# Nanobody variants against Cas2

The starting design is a 114-residue nanobody that sits against a helical surface of its target, the CRISPR-associated endoribonuclease Cas2 from Methylococcaceae. Every structure and outcome here is computed rather than measured.

Target sequence: MSHSKTYLICYDIRDPKRLRRVHRVTRDFATQVQFSVFEAALKQAELDELVSQLRDLIDPEVDCIGFYSLTPECQKIQLGKSAALNGLILV

Starting nanobody: QVQLVESGGGLVQAEGSLRLSCLVSGDLSGVRWMGWYRQAPGKQREFVARIFSDDDTDYADSVRGRFTISKDNSKKTLYLQMGSLQPEDTAVYYCRLVKRLTYWGQGTQVTVSS

Folding the sequences together gives this model.
């Protein structure tokens, strides 16, 4: 049985319309931790679905999205008020 | 709980035209985009065209200028108008609908004879 792994998802999307679409998709799979930065616990099938959908949305010549696998033992240091982004809703 | 049924495929001569339809049934709330993909024998499925909920569109370079994607929300139908067809366009064409998950139709065969 495949287990969930933790991913940090970071993107830089150069167009406001594409950015909104990427954000809407990503928040269905992940929890926002900063603007354009998300954390997710995903099984492989969920990761594949997310990657497939995001690939459809970006312009690969100018946009980028990174997925970084985190170990369960990774150290996390967060400075400032990250909880404010949890209440932000893109319209 | 979304079902997609493609139709409109068939045999057509080179330089001809076809219009494909994809009838959507079930819950359409939250649809983000729909599109067409195609798969020729022995090849991987490839992107053809997509239309977003705001009517913005995207095309593969190989079909840009020849194919037009559109939708009719009142009929819950996605269309692909294919013009200037070439033998290389021969494939099974699939409708795709994306919400939280992706849904696919069964496909419709398009065959372009020279």
């Amino acid at each position: 049985m495949s287990h969930s792994k933790t991913y940090l998802i970071c993107y830089d999307i150069r167009d406001p319309k594409r950015l909104r679409r990427v954000h809407r998709v990503t928040r269905d799979f992940a929890t926002q931790v900063q603007f354009s930065v998300f954390e997710a616990a995903l099984k492989q099938a969920e990761l594949d679905e997310l990657v497939s959908q995001l690939r459809d949305l970006i312009d690969p010549e100018v946009d980028c999205i990174g997925f970084y696998s985190l170990t369960p033992e990774c150290q996390k240091i967060q400075l400032g008020k990250s909880a404010a982004l949890n209440g932000l809703i893109l319209v | 709980q979304v079902q997609l049924v493609e139709s409109g495929g068939g045999l057509v001569q080179a330089e001809g035209s076809l219009r494909l339809s994809c009838l959507v049934s079930g819950d359409l709330s939250g649809v983000r985009w729909m599109g067409w993909y195609r798969q020729a024998p022995g090849k991987q499925r490839e992107f053809v065209a997509r239309i977003f909920s705001d009517d913005d569109t995207d095309y593969a370079d190989s079909v840009r200028g020849r194919f037009t994607i559109s939708k009719d929300n009142s009929k819950k139908t996605l269309y692909l108008q294919m013009g200037s067809l070439q033998p290389e366009d021969t494939a099974v064409y699939y409708c795709r609908l994306v919400k939280r998950l992706t849904y696919w139709g069964q496909g419709t065969q398009v065959t372009v004879s020279s």

Numbering runs sequentially along each chain, with no antibody scheme. In binding loop CDR1, Arg32 forms a salt bridge with target Asp28, while Trp33 rests against target Val25, Gln53 and Leu57. In CDR2, Phe52 lies against target Arg21 and Leu57, and the binder's Asp54 and Asp56 pair with that arginine. The target has its own Asp56, held by binder Tyr37, Arg50 and Arg96. CDR3 also reaches target Phe29, Glu49 and Gln53.

Each variant carries replacements in the binder and is compared with the baseline, the best design so far.

## Val98 to Pro

Val98, in CDR3, rests against target Gln53. Would a proline variant be expected to bind more weakly than the baseline, or more strongly?

Result: More weakly, most likely, so Val98 stays. The variant cannot be placed reliably on the target, leaving no contacts to interpret. Proline restricts the backbone and lacks an amide hydrogen, so it may distort the loop.

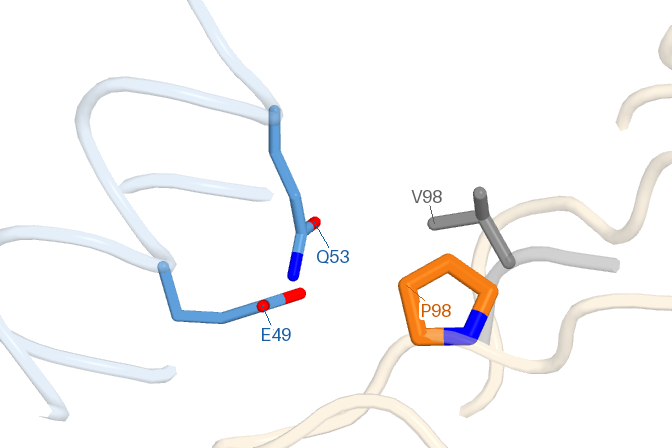
Binder Val98 to Pro, with the old side chain in gray, the new one in orange, and target Glu49 and Gln53 in blue. These views use one predicted model apiece and draw its polar contacts as dashes; the description keeps to bonds found in a majority of the models.

## Trp33 to Tyr

Trp33, in CDR1, touches target Val25, Gln53 and Leu57. Does a tyrosine variant gain or lose predicted affinity?

Result: Neither; predicted affinity is about the same, and Trp33 stays. Tyrosine gives up target Val25 but keeps Leu57, and it hydrogen-bonds to target Asp56 and the Gln53 backbone. These polar contacts may offset the smaller ring.

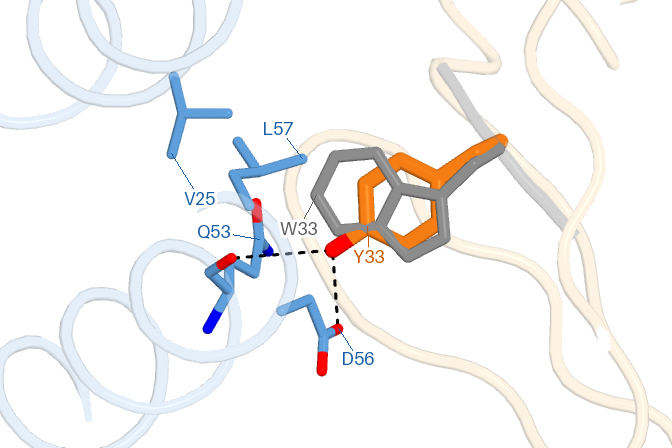
Binder Trp33 to Tyr beside target Val25, Gln53, Asp56 and Leu57.

## Gly30 to Lys

Gly30, in CDR1, has no consistent contact with the target. Is the lysine variant predicted to be a stronger binder?

Result: Yes, it is predicted to be stronger, and Lys30 enters the baseline. Lysine makes no consistent contact either, so the contacts do not explain the gain.

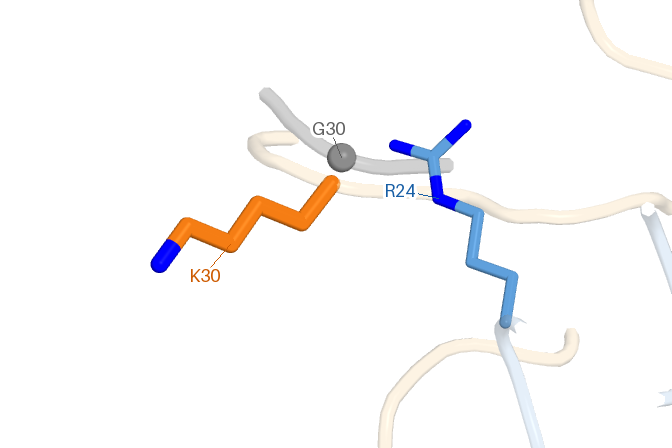
Binder Gly30 to Lys, shown with target Arg24.

## Arg32 to Tyr and Asp56 to Ser

Binder Arg32 touches target Val25, pairs with Asp28 and hydrogen-bonds to Gln53. Binder Asp56 forms salt bridges with target Lys17 and Arg21 in this baseline. With tyrosine at 32 and serine at 56, would modelled binding be weaker or stronger?

Result: Stronger, most likely, and both replacements are carried forward. Tyr32 lies across target Arg24, Val25, Asp28 and Gln53, hydrogen-bonding to Asp28. Ser56 hydrogen-bonds to target Arg21, which gains a salt bridge with binder Asp58, although some contacts with target Val25 and Asp56 are lost elsewhere. A neutral ring may suit the neighborhood of target Arg24 better than a positive charge, but this variant cannot separate the replacements.

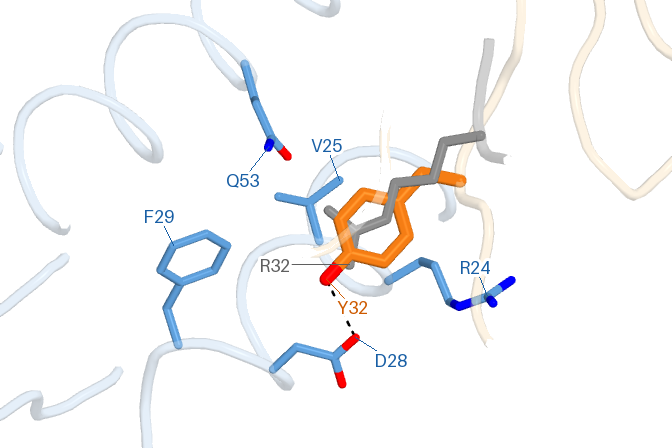
Binder Arg32 to Tyr among target Arg24, Val25, Asp28, Phe29 and Gln53.

## Tyr32 to Arg and Leu101 to Asn

Tyr32 covers target Arg24, Val25, Asp28 and Gln53, while Leu101, in CDR3, only grazes target Glu49 and Gln53. Does a variant with arginine at 32 and asparagine at 101 gain or lose computed affinity?

Result: It loses computed affinity, and the baseline stands. Arg32 restores the salt bridge with target Asp28 but no longer lies against Arg24, and Asn101 remains peripheral. Losing the ring's broad contact is a plausible cause, though Asn101 may contribute.

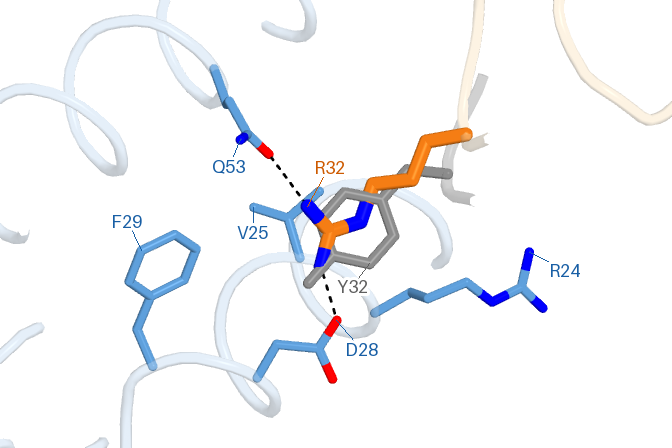
Binder Tyr32 to Arg among target Arg24, Val25, Asp28, Phe29 and Gln53.

## Ser53 to Asp and Asp54 to Asn

In CDR2, Ser53 hydrogen-bonds to target Arg24, and Asp54 now has no lasting target contact. Is a variant with aspartate at 53 and asparagine at 54 expected to be a stronger binder?

Result: Yes, stronger by prediction, and it becomes the baseline. Asp53 forms salt bridges with target Arg20 and Arg24, and Asn54 settles against Arg20. Moving the negative charge along by one residue probably puts it within better reach of these arginines, which lie a helical turn apart. Neither replacement is tested alone here.

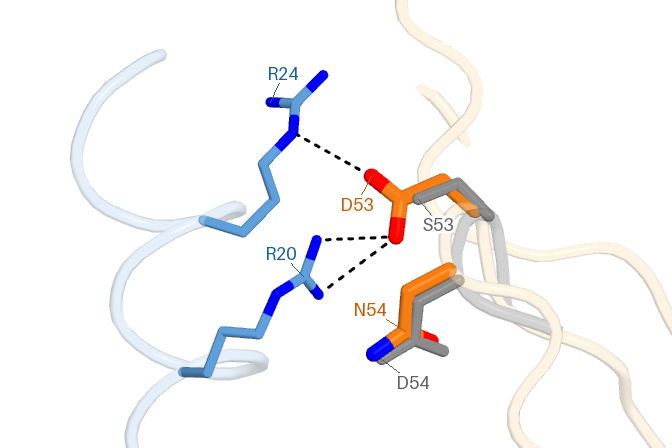
Binder Ser53 to Asp and Asp54 to Asn beside target Arg20 and Arg24.

## Lys30 to Gly

Binder Lys30 only brushes target Arg24. Would returning it to glycine make predicted binding weaker or stronger?

Result: Probably neither; the predictions are roughly equal, and Lys30 stays. Glycine is just as marginal a contact. Whatever favored lysine earlier seems to matter little in this baseline.

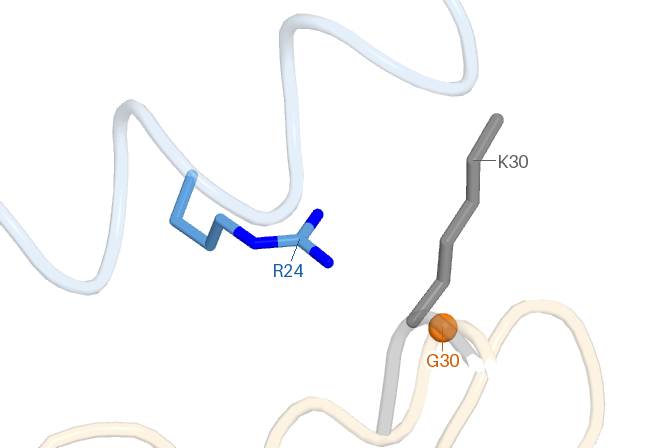
Binder Lys30 to Gly near target Arg24.

## Arg100 to Tyr

Arg100, in CDR3, lies against target Phe29, pairs with Glu46 and hydrogen-bonds to the Asp28 backbone. Its own backbone bonds to target Gln53. Does tyrosine here raise or lower predicted affinity?

Result: Predicted affinity falls sharply, so Arg100 stays. Tyrosine touches target Asp28 and Phe29 and keeps the Gln53 bond, but it loses the bond to the Asp28 backbone and offers Glu46 only a hydrogen bond. The site appears to favor a positive group that can donate hydrogen bonds in several directions.

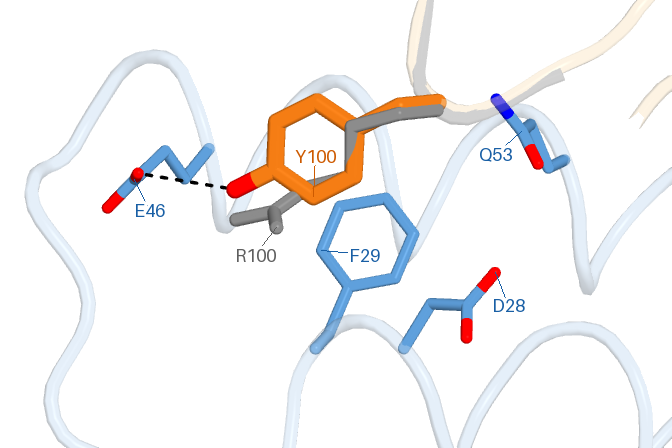
Binder Arg100 to Tyr with target Asp28, Phe29, Glu46 and Gln53.

## Asp53 to Ser

Binder Asp53 pairs with target Arg20 and Arg24. Is the serine variant modelled as a stronger binder?

Result: No, it is modelled as weaker, and Asp53 stays. Serine holds no lasting contact, binder Asn54 leaves target Arg20, and binder Arg100 loses its bond to the target Asp28 backbone. This single replacement suggests that Asp53 supplies much of the gain seen when it arrives with Asn54.

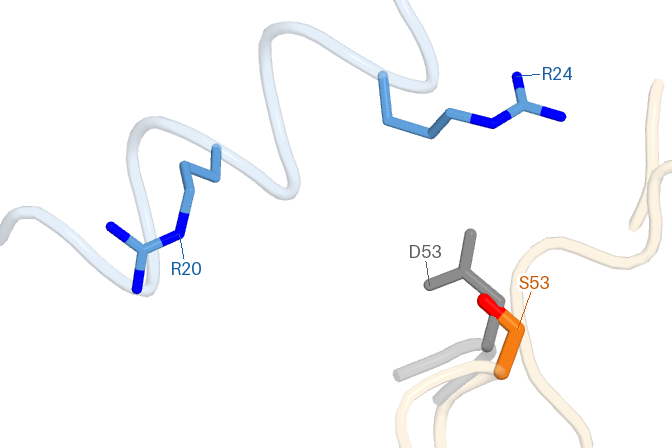
Binder Asp53 to Ser beside target Arg20 and Arg24.

## Trp33 to Tyr alongside Tyr32

In the current baseline, Trp33 rests on target Gln53 and Leu57. Would tyrosine in this setting be expected to bind more weakly or more strongly?

Result: Probably neither; predicted binding is roughly equal, and Trp33 stays. Tyrosine retains only the contact with target Leu57, which suggests that either aromatic ring covers this hydrophobic spot adequately.

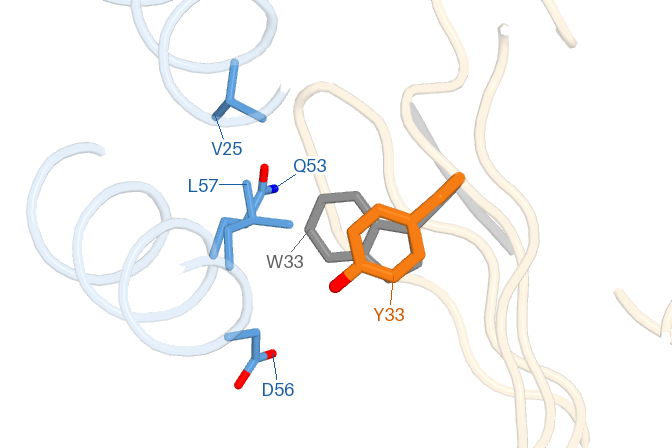
Binder Trp33 to Tyr with target Val25, Gln53, Asp56 and Leu57.

## Lys30 to Gly and Ser56 to Asp

Binder Lys30 skims target Arg24, and binder Ser56 hydrogen-bonds to target Arg21. Does a variant with glycine at 30 and aspartate at 56 gain or lose modelled affinity?

Result: Neither; modelled affinity is conserved, and the baseline is unchanged. Gly30 remains marginal, and the new aspartate only grazes target Lys17 and Arg21. The serine's hydrogen bond thus seems dispensable, which points indirectly to Tyr32 as the main contributor when it enters with Ser56.

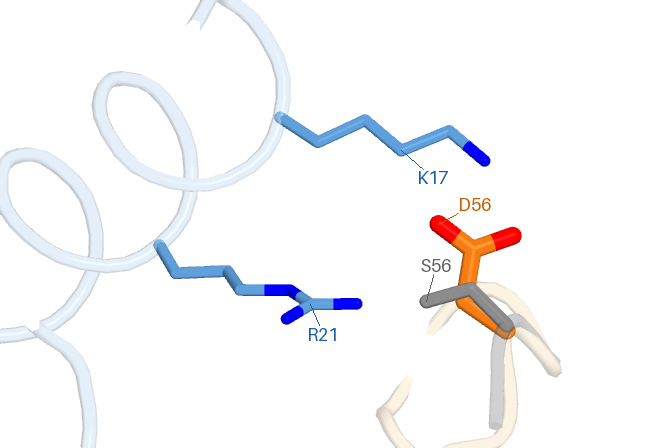
Binder Ser56 to Asp near target Lys17 and Arg21.

## Lys30 to Gly and Asn54 to Asp

Binder Lys30 lies at the fringe of target Arg24, and binder Asn54 rests against target Arg20. Is a variant with glycine at 30 and aspartate at 54 predicted to bind more strongly?

Result: No, it is predicted to bind about as well, and neither replacement is kept. Asp54 stays against target Arg20 and adds a salt bridge, while Gly30 changes little. With binder Asp53 already pairing with that arginine, another charge may add little.

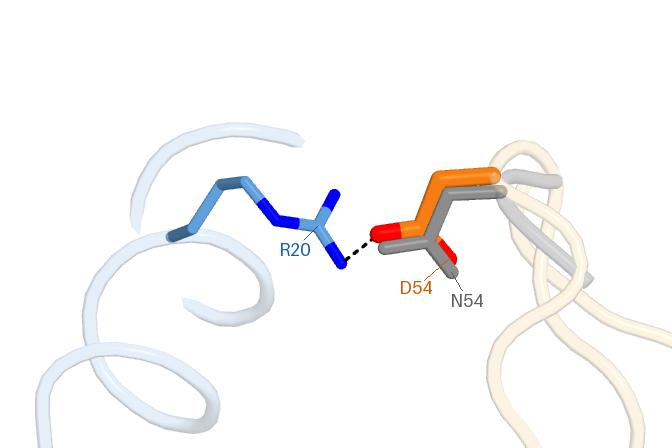
Binder Asn54 to Asp beside target Arg20.

## Ser56 to Val

Ser56, in CDR2, hydrogen-bonds to target Arg21. Would valine make computed binding weaker or stronger?

Result: Much weaker, most likely, so Ser56 stays. Valine hardly reaches target Arg21, binder Asp58 loses its salt bridge to that residue, and binder Asn54 leaves target Arg20. Since aspartate is tolerated without the hydrogen bond, the likelier problem is a branched, nonpolar side chain unsettling its polar neighbors.

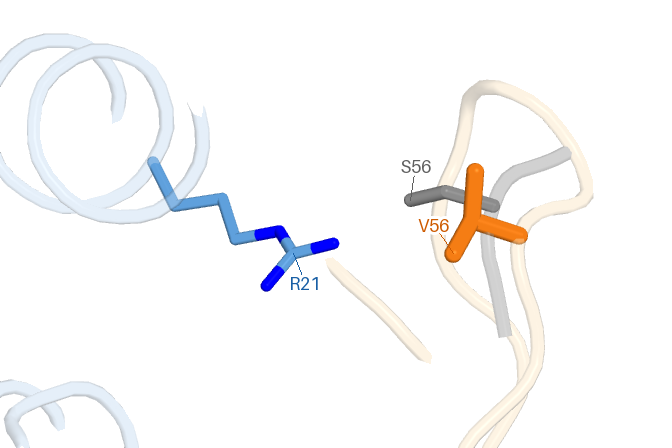
Binder Ser56 to Val beside target Arg21.

## Trp33 to Tyr and Asp53 to Ser

Binder Trp33 touches target Gln53 and Leu57, and binder Asp53 pairs with target Arg20 and Arg24. Is predicted affinity gained or lost with tyrosine at 33 and serine at 53?

Result: The predicted loss is large, and the baseline stands. Tyr33 keeps target Leu57 and hydrogen-bonds to target Asp56, but Ser53 disengages, and binder Asn54 and Arg100 again lose contacts. The missing salt bridges probably matter, though the contacts do not clearly explain why the pair fares worse than Ser53 alone.

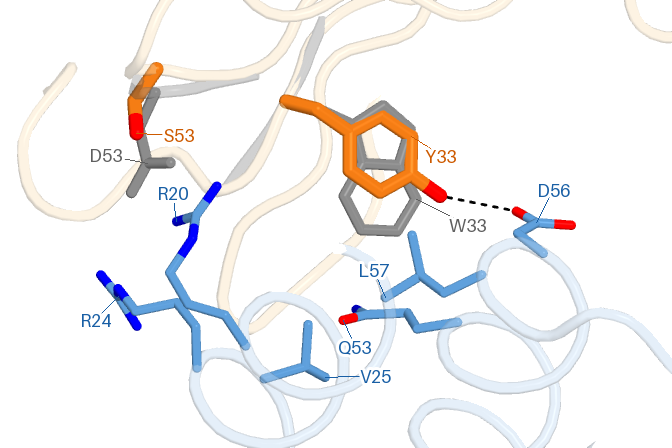
Binder Trp33 to Tyr and Asp53 to Ser with target Arg20, Arg24, Val25, Gln53, Asp56 and Leu57.

## Asp53 to Gly

Binder Asp53 bridges target Arg20 and Arg24, and glycine would remove its side chain entirely. Is this variant expected to be a stronger binder?

Result: No, it is expected to be weaker, and Asp53 stays. Glycine has no stable target contact, and binder Asn54 again leaves target Arg20. That serine and glycine both fall short suggests that the carboxylate is what counts.

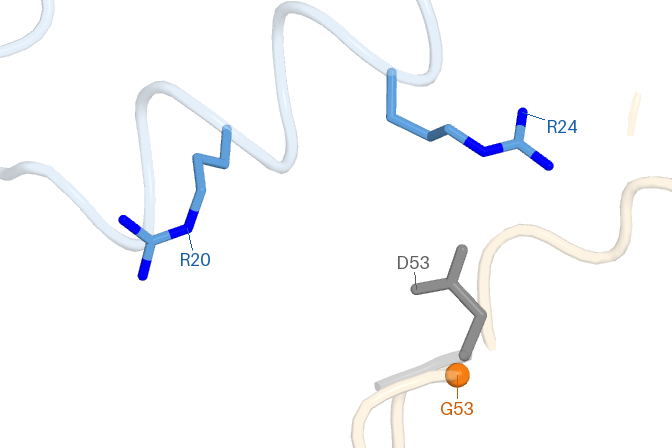
Binder Asp53 to Gly beside target Arg20 and Arg24.

## Arg96 to His and Arg100 to Leu

In CDR3, Arg96 pairs with target Asp56, while Arg100 pairs with target Glu46 and contacts Asp28, Phe29 and Gln53. Would histidine at 96 and leucine at 100 weaken or strengthen modelled binding?

Result: They most likely weaken it greatly, and both arginines stay. No dependable bound arrangement emerges. Removing positive charges opposite the target's acidic residues is a reasonable explanation, but the loss cannot be assigned to either replacement.

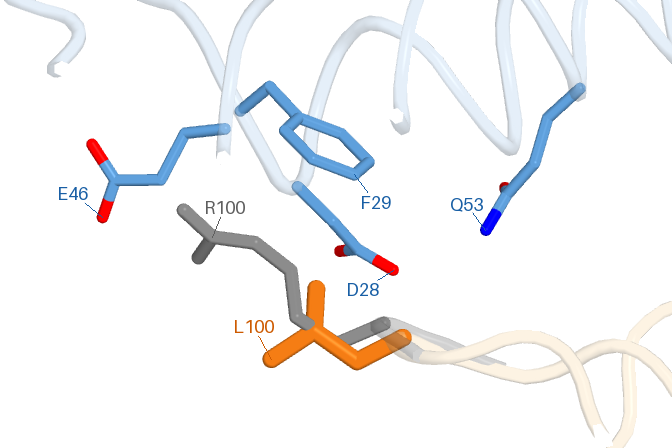
Binder Arg100 to Leu with target Asp28, Phe29, Glu46 and Gln53.

## Asp58 to Asn and Leu101 to Ala

Asp58, in CDR2, forms a salt bridge with target Arg21, and binder Leu101 lightly touches target Glu49 and Gln53. Does a variant with asparagine at 58 and alanine at 101 gain or lose computed affinity?

Result: It loses a great deal of computed affinity, and neither replacement is kept. Asn58 only brushes target Arg21, and target Arg20 loses its salt bridge with binder Asp53 and its contact with binder Asn54. Ala101 remains peripheral. The lost charge may loosen CDR2, but both variants that replace Leu101 fare worse, so the leucine may also have a role.

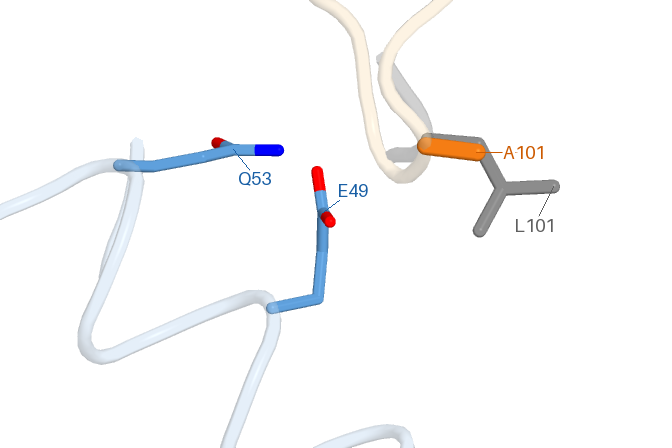
Binder Leu101 to Ala near target Glu49 and Gln53.

## The resulting design

The best design overall is: QVQLVESGGGLVQAEGSLRLSCLVSGDLSKVYWMGWYRQAPGKQREFVARIFDNDSTDYADSVRGRFTISKDNSKKTLYLQMGSLQPEDTAVYYCRLVKRLTYWGQGTQVTVSS

It carries Gly30 to Lys, Arg32 to Tyr, Ser53 to Asp, Asp54 to Asn and Asp56 to Ser. It is predicted to bind far better than the starting design, with moderate confidence in the modelled interface.

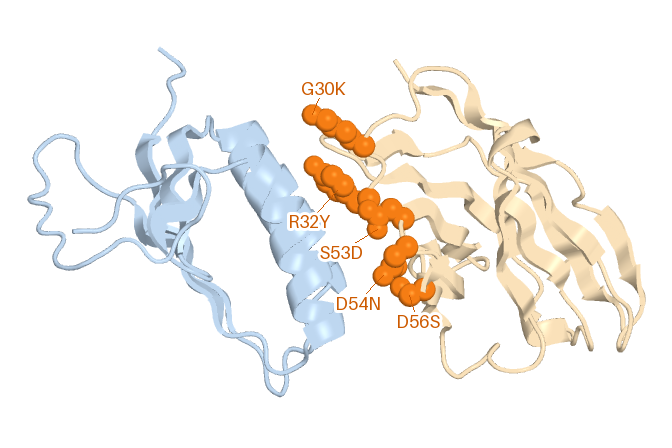
The whole final complex, with the target in pale blue, the binder in pale orange and the side chains that differ from the start as orange spheres.

## What this target wants from a binder

Opposite target Arg20, Arg21 and Arg24, the predictions favor a polar CDR2 with well-placed negative charge. Binder Asp53 has the clearest support, and Asp58 probably helps, though it is replaced only together with Leu101. Placement seems to matter more than total charge, since aspartate does no better than asparagine at binder position 54 or serine at 56.

Around target Val25 and Leu57, they favor aromatic rings: probably tyrosine at binder position 32, and tryptophan or tyrosine at 33 while Asp53 is present. Binder Phe52 also covers target Leu57, but is untested.

Opposite target Glu46 and Asp56, they favor positive charge, from binder Arg100 and, less certainly, Arg96. Binder position 30 lies at the edge and accepts lysine or glycine in the final design.

The predictions argue against serine or glycine at binder position 53, valine at 56, proline at 98 and tyrosine at 100, and they suggest caution in replacing Asp58, Arg96 or Leu101.